# A helical minibinder against a Paracoccaceae DUF995 protein

A phenylalanine next to a proline in a surface loop is the most distinctive residue of this site on the target, a DUF995 domain-containing protein from Paracoccaceae. Neighbouring strands add a mix of hydrophobic, polar and acidic side chains.

Target sequence: MKRRYLTMILVLPGHALAEKQLSPGEFEELVSGKTLYFEQNGSPYGAERYRYGRQSTWQYTDGSCVEGQWYAIEDTICFIYENSPFSPQCWIFTNRDGDYFARTVGTQEGAASELIVSREDNEPLDCPGPDLGV

Starting binder, 85 residues: NLADFLKEVEKKAEELAKMIKQGADLRQVAAQITPLIVAVRFVLRRSADDDDDEIRRKLRRALRELQRLLEEVQRRRRRERRDQQ

Modelled complex:
């Protein structure tokens, strides 16, 4: 009878590789003229199209879109959207071993809420017009 | 609605003016004025086709006041840094 021995991979309580926070200029270079697609925990989270003048369009996973504007305070990137202009969402964008991540201010690297940029392209978002569903 | 947005802008501007009078940290005050300026500019851009000309004029006035306030706060910050030599 052969004993199968699974090599036990010791999983240390891990830090992700050291991250580098993007400056506002580095962030602008990353996003300018592009659409970035975000995932959270391996599931689609949404997509953001970036346009001239730090304007953006966010697409939710249901396909609906909202117009936004981003700005920087120090190295933090903040977004306001037309549906909630007094509730800015502020993010720390990072590069970690060639991958780009975003987390809200006050969260730690690798937290469950951290987003990854899963892909990017230069395509506009396919945003619907006014909701004509049922 | 645009009227409610204007009312909230005016409220937040008044709160900021109080913070300045009470000697609040000017770096923190500037950090609170900036998102308000961005929000007002954004809402004005997004409402350009609305028929609320009176409210839109009040918002443009509020924007200019916030911009002047931020400029004054930044001038005072520069003086404070200089005086701390």
């Amino acid at each position: 009878m052969k004993r199968r021995y699974l090599t036990m991979i010791l999983v240390l309580p891990g830090h992700a590789l050291a991250e580098k926070q993007l400056s506002p200029g580095e962030f602008e270079e990353l996003v300018s003229g592009k659409t970035l697609y975000f995932e959270q925990n391996g599931s689609p989270y949404g997509a953001e199209r970036y346009r001239y003048g730090r304007q953006s369009t966010w697409q939710y996973t249901d396909g609906s879109c909202v117009e936004g504007q981003w700005y920087a305070i120090e190295d933090t990137i903040c977004f306001i959207y037309e549906n909630s202009p007094f509730s800015p969402q502020c993010w720390i964008f990072t590069n970690r071993d060639g991958d780009y991540f975003a987390r809200t201010v006050g969260t730690q690297e690798g937290a469950a809420s951290e987003l990854i940029v899963s892909r990017e392209d230069n395509e506009p978002l396919d945003c619907p017009g006014p909701d004509l569903g049922v | 609605n645009l009227a409610d947005f204007l009312k909230e802008v005016e409220k937040k501007a008044e709160e900021l003016a109080k913070m300045i009078k009470q000697g609040a940290d000017l770096r923190q005050v500037a950090a609170q004025i900036t998102p308000l300026i961005v929000a007002v500019r954004f809402v004005l851009r997004r409402s350009a086709d609305d028929d609320d000309d009176e409210i839109r004029r009040k918002l443009r006035r509020a924007l200019r006041e916030l911009q002047r306030l931020l400029e004054e706060v930044q001038r005072r910050r520069r003086r404070e840094r200089r005086d701390q030599q």

That phenylalanine is F86. Binder helix 1 meets its loop, while helix 2 touches the loop and lies across the strands. All structures and binding effects here come from computation and would need testing in the laboratory. Each trial makes one or more swaps in the parent sequence, meaning the best design so far, and is compared with it.

## The strand face and the F86 loop

The first trial combines F42K and R46L on helix 2. Binder F42 rests against target G68, Q69, I80, Y81 and E82, while R46 touches target E67 and forms a salt bridge with E82. Predicted affinity is far lower, and the variant has no reliable placement on the target. Putting a charge against I80 and removing the salt bridge could both be costly, but the trial cannot separate them.

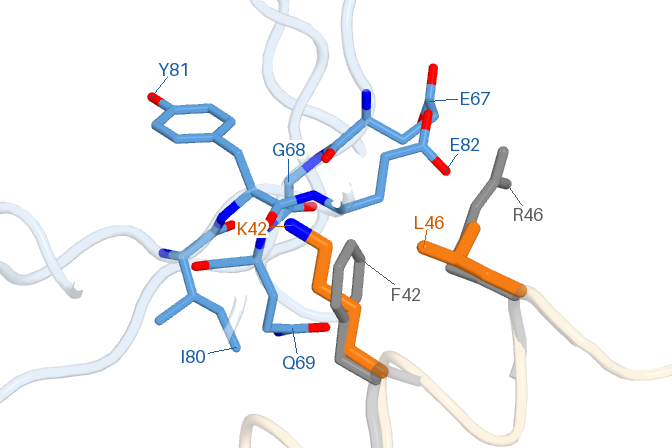
F42K and R46L overlaid on the parent pose near target I80 and E82, with old side chains gray, new ones orange and target residues blue. Each close-up shows one of several predicted models, with close polar atoms joined by dashes; a bond that most other predictions lack is treated as absent in the text.

On helix 1, E8Y replaces a glutamate that lies against target F86. The swap gives much lower predicted affinity. No convincing bound arrangement emerges, possibly because there is too little room for another ring beside F86.

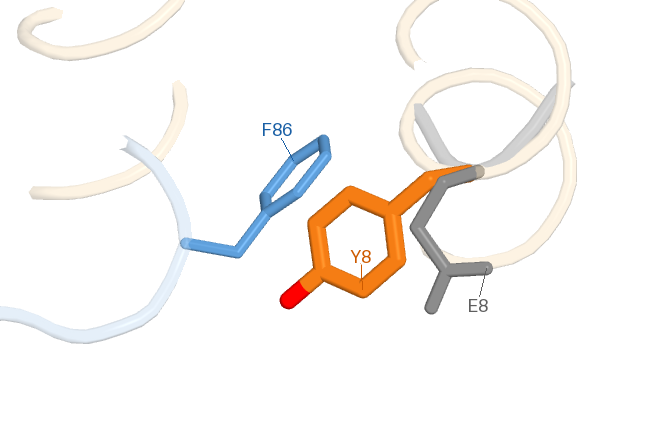
E8Y overlaid on the parent pose beside target F86.

V43A trims a helix 2 valine that touches target P85. Predicted affinity falls steeply. The alanine makes no lasting contact, binder R45 loses its packing against target Q55 and hydrogen bond to Q69, and binder R46 leaves target E67. Valine may help seat this whole stretch of helix.

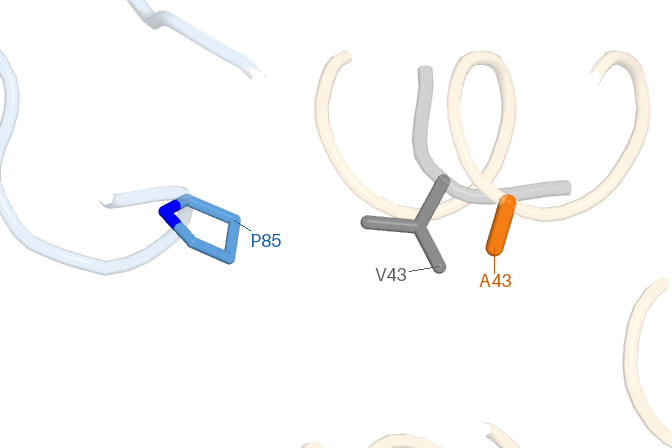
V43A beside target P85.

E8A cuts the binder glutamate beside target F86 back to a methyl group. Predicted affinity is lower. Alanine still touches F86, but binder V38 loses target I80 and binder R45 loses its hydrogen bond to target Q55, suggesting that position 8 influences how helix 2 sits.

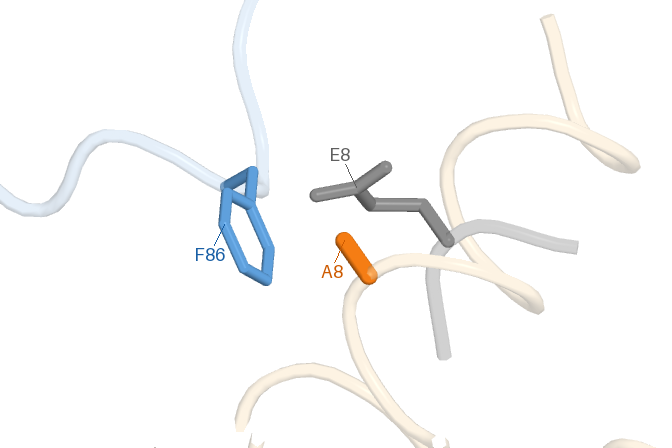
E8A next to target F86.

The next trial pairs T34I with R46M on helix 2, where threonine meets target Y71 and arginine meets target E67 and E82. Predicted affinity is essentially unchanged, and neither swap is kept. Binder I34 now touches target I73, while M46 only grazes the glutamates. Methionine may be a tolerable substitute, or isoleucine may offset the missing salt bridge.

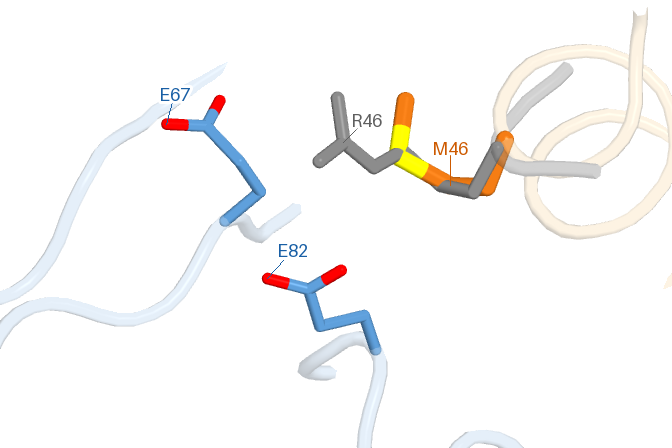
R46M with target E67 and E82.

K12V replaces a helix 1 lysine that lies against target F86. The result is far lower predicted affinity. Valine has no stable partner, binder A39 loses target P85, and the hydrogen bond from binder R45 to target Q55 disappears. Reaching F86 from here probably takes a long side chain.

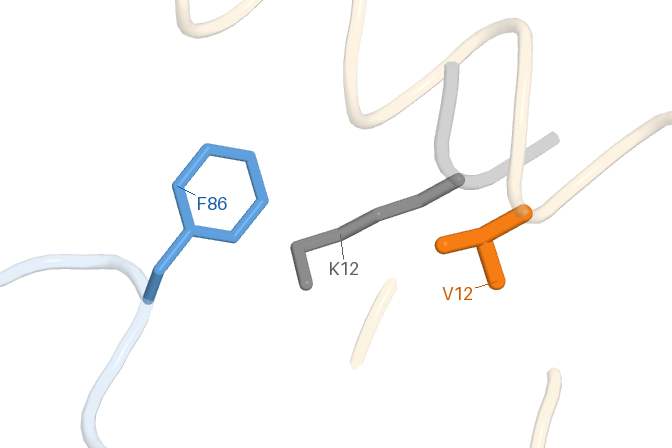
K12V near target F86.

R46Y puts a ring in place of the binder arginine that contacts target E67 and pairs with E82. Predicted affinity is much lower, and the binding mode becomes uncertain. A rigid, neutral tyrosine probably suits this acidic patch less well than a flexible cation.

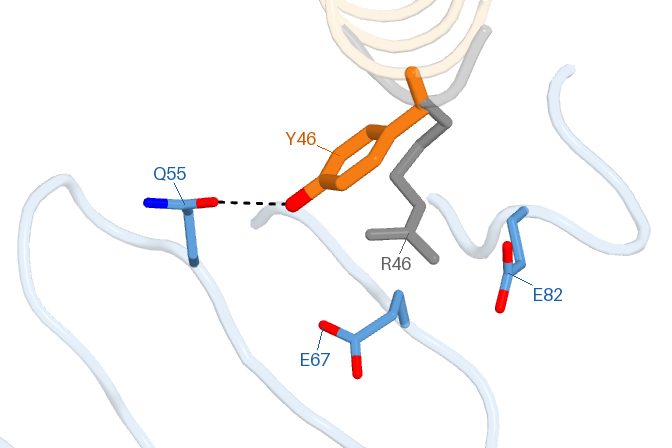
R46Y among target Q55, E67 and E82.

F5V and R27A come together. Binder F5 on helix 1 covers target P85 and F86, and binder R27 on helix 2 forms a salt bridge with target E74. Predicted affinity holds about level, so the parent sequence stays. Valine retains only F86, A27 makes no persistent contact, and binder A39 gains target F86. Neither the ring nor this salt bridge appears essential.

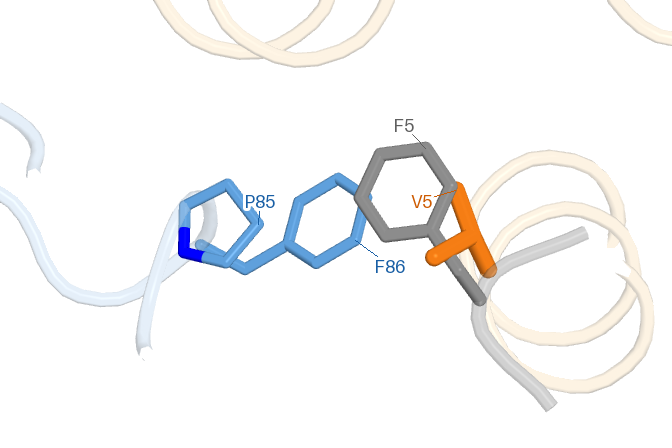
F5V beside target P85 and F86.

E8N exchanges the binder glutamate against target F86 for a shorter, neutral amide. This lowers predicted affinity. Asparagine keeps the F86 contact, but binder A39 loses target P85. As with alanine, merely touching F86 seems insufficient to replace glutamate.

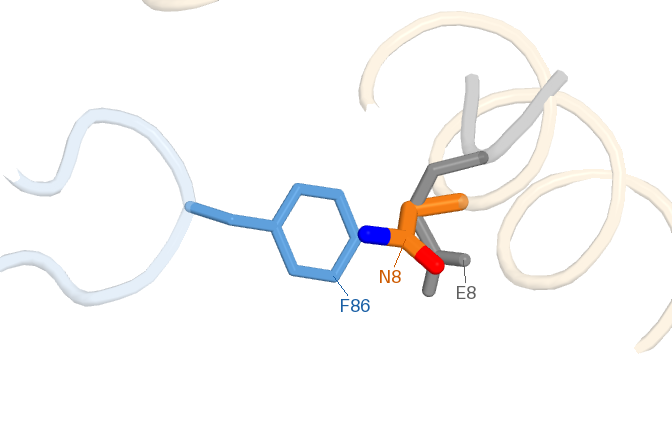
E8N next to target F86.

E8F places a phenylalanine at that same contact with target F86. Predicted affinity drops sharply, and the binder cannot be placed with confidence. The resemblance to E8Y suggests that ring bulk, perhaps together with lost charge, matters more than tyrosine's hydroxyl.

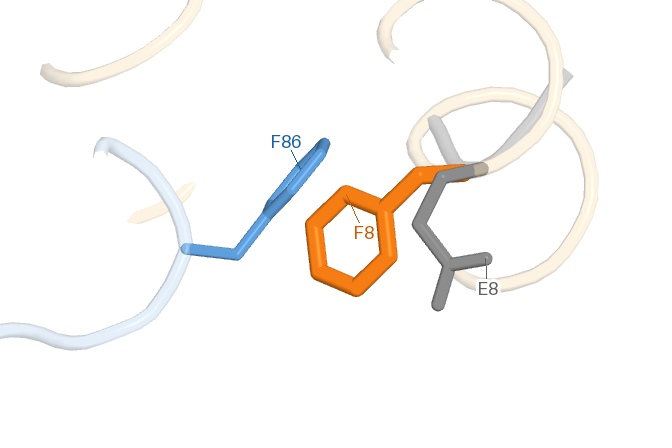
E8F overlaid on the parent pose at target F86.

## The glutamines, Y71 and the flanking loops

R45L replaces a helix 2 arginine that lies against target Q55 and hydrogen bonds to Q55 and Q69. There is little change in predicted affinity, and the swap is not carried forward. Leucine keeps the Q55 packing without the hydrogen bonds, which may contribute little because water can also satisfy those glutamines.

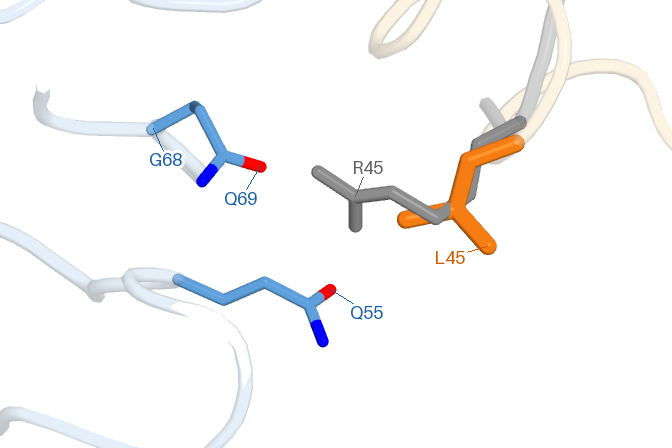
R45L with target Q55, G68 and Q69.

K12R and T34I alter both helices, at the lysine against target F86 and the threonine against target Y71. Predicted affinity is higher, and this variant becomes the parent sequence. Both new residues keep the same partners. Arginine may offer F86 a broader, flatter surface, and isoleucine may give Y71 a more hydrophobic neighbour, but neither swap can be credited alone.

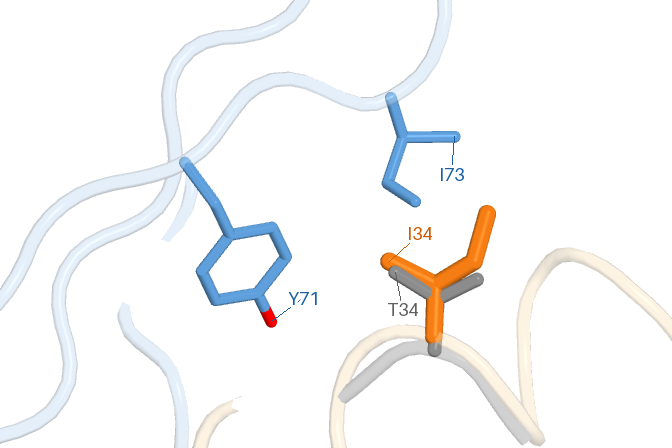
T34I beside target Y71 and I73.

E8N is now made with R12 and I34 present, again replacing the binder glutamate against target F86. Predicted affinity is far lower, with no dependable bound structure. One possibility, consistent with every swap here, is that E8 steadies the positive residue at binder position 12, one helical turn away.

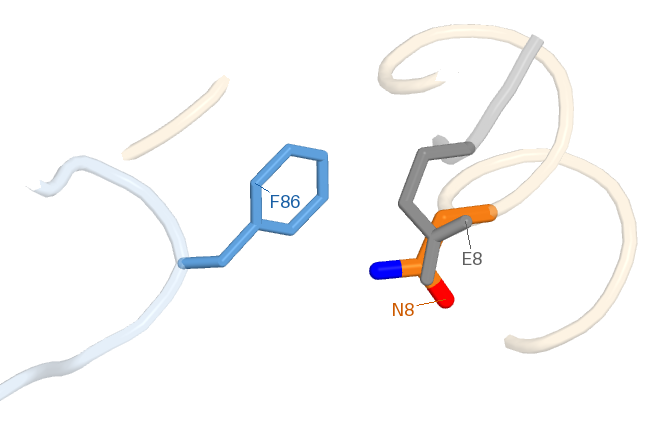
E8N shown with target F86.

A31E lengthens a helix 2 residue that only brushes target I73. Predicted affinity rises, and the swap joins the parent sequence. The contacts do not explain the gain: the glutamate sits near the similarly charged target E74, while binder P35 loses target Y71 and binder V43 loses target P85.

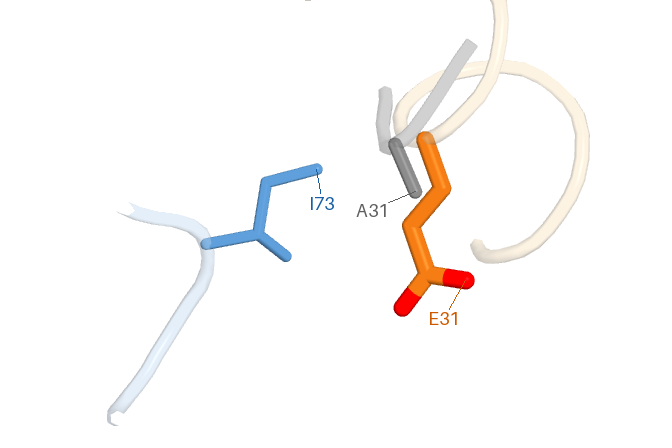
A31E near target I73.

## From P85 to I80 and E82

F5W enlarges the helix 1 ring that covers target P85 and F86. Predicted affinity stays about the same, so the parent sequence keeps F5. Tryptophan holds both partners, binder R12 gains a hydrogen bond to the target F86 backbone, and binder P35 and A39 gain target Y71 and F86, respectively. Binder I34 and V38 lose target Y71 and I80, respectively, so the changes may cancel.

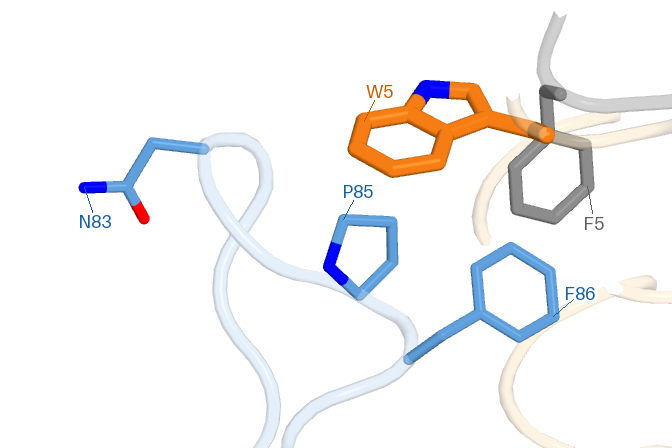
F5W among target N83, P85 and F86.

A39T adds bulk and a hydroxyl to the helix 2 alanine against target P85. With predicted affinity roughly unchanged, the swap is left behind. Threonine touches target I80 and F86 and hydrogen bonds to the P85 backbone. The cost of burying a hydroxyl, or threonine's weaker preference for helices, may offset these contacts.

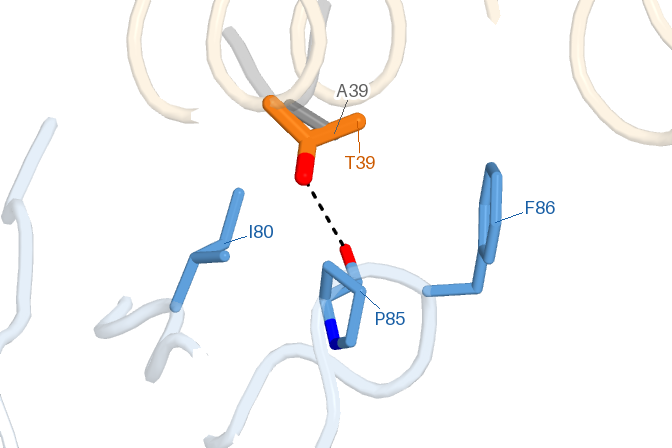
A39T with target I80, P85 and F86.

R46V shortens the binder arginine that reaches target E67 and forms the E82 salt bridge. Predicted affinity is much lower. Valine has no consistent contact, and binder I34 loses target Y71, although binder P35 and V43 regain target Y71 and P85. A short, branched residue probably lacks both the reach and the charge suited to this patch.

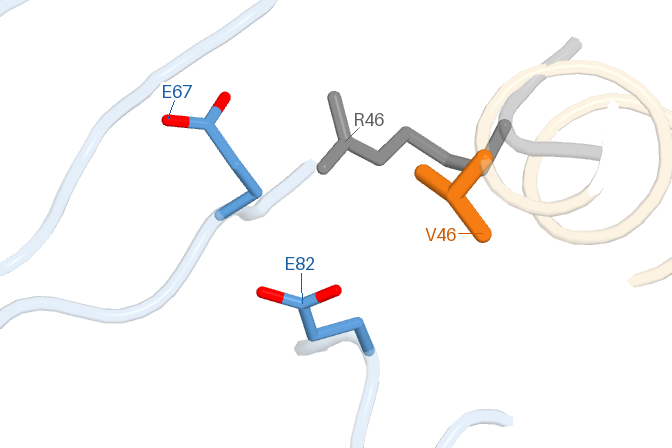
R46V near target E67 and E82.

F42L replaces the helix 2 ring that, in the current parent sequence, rests on target G68, Q69, I80 and E82. Predicted affinity is higher, and the swap is kept. Leucine contacts target G68, I80, Y81 and E82, while binder V38, A39 and R46 gain packing against target Q69, I80 and E82, respectively. A smaller hydrophobic side chain may let the helix settle closer to the strands.

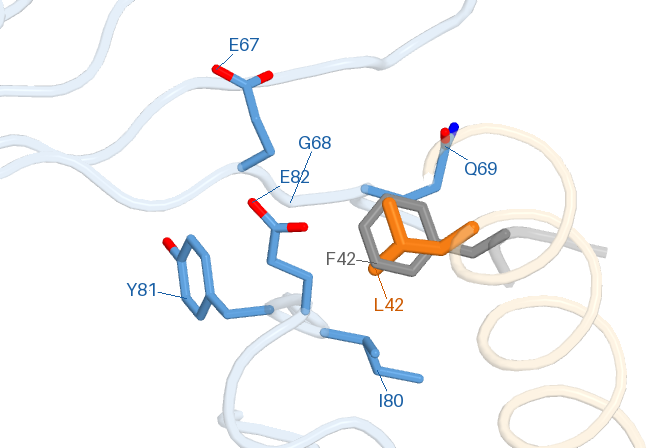
F42L among target E67, G68, Q69, I80, Y81 and E82.

## The whole interface

The best design carries K12R, A31E, T34I and F42L. Its predicted affinity is far higher than that of the starting binder, and its interface is modelled with confidence.

Final sequence: NLADFLKEVEKRAEELAKMIKQGADLRQVAEQIIPLIVAVRLVLRRSADDDDDEIRRKLRRALRELQRLLEEVQRRRRRERRDQQ

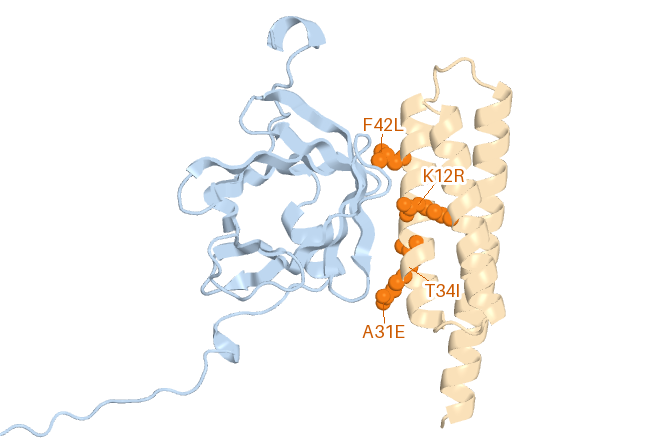
The final complex, with the target pale blue, the binder pale orange and side chains that differ from the start as orange spheres.

The predictions favor surrounding target F86 with binder positions 5, 8, 9, 12 and 36. Position 8 does best as glutamate, and position 12 as a long, positive residue. Position 5 appears to accept hydrophobic side chains of different sizes. Binder V9 and L36 supply nonpolar contacts, though neither is varied.

Across the strands, the predictions favor aliphatic side chains: binder I34 against target Y71 and I73, with binder V38, A39 and L42 around target I80. Binder R46 suits the acidic E67 and E82 patch, where methionine holds level only in a trial that also includes T34I. Binder position 45 accepts arginine or leucine. Glutamate is favored at binder position 31 for unclear reasons, and valine is the safer choice at 43, even though its direct contact is absent from the final model.

The predictions argue against aromatic or shorter neutral residues at binder position 8, valine at 12, alanine at 43, tyrosine or valine at 46, and lysine at 42 combined with leucine at 46. Overall, they favor a close hydrophobic fit over the strands, with a negative side chain at binder position 8 and long, positive ones at 12 and 46.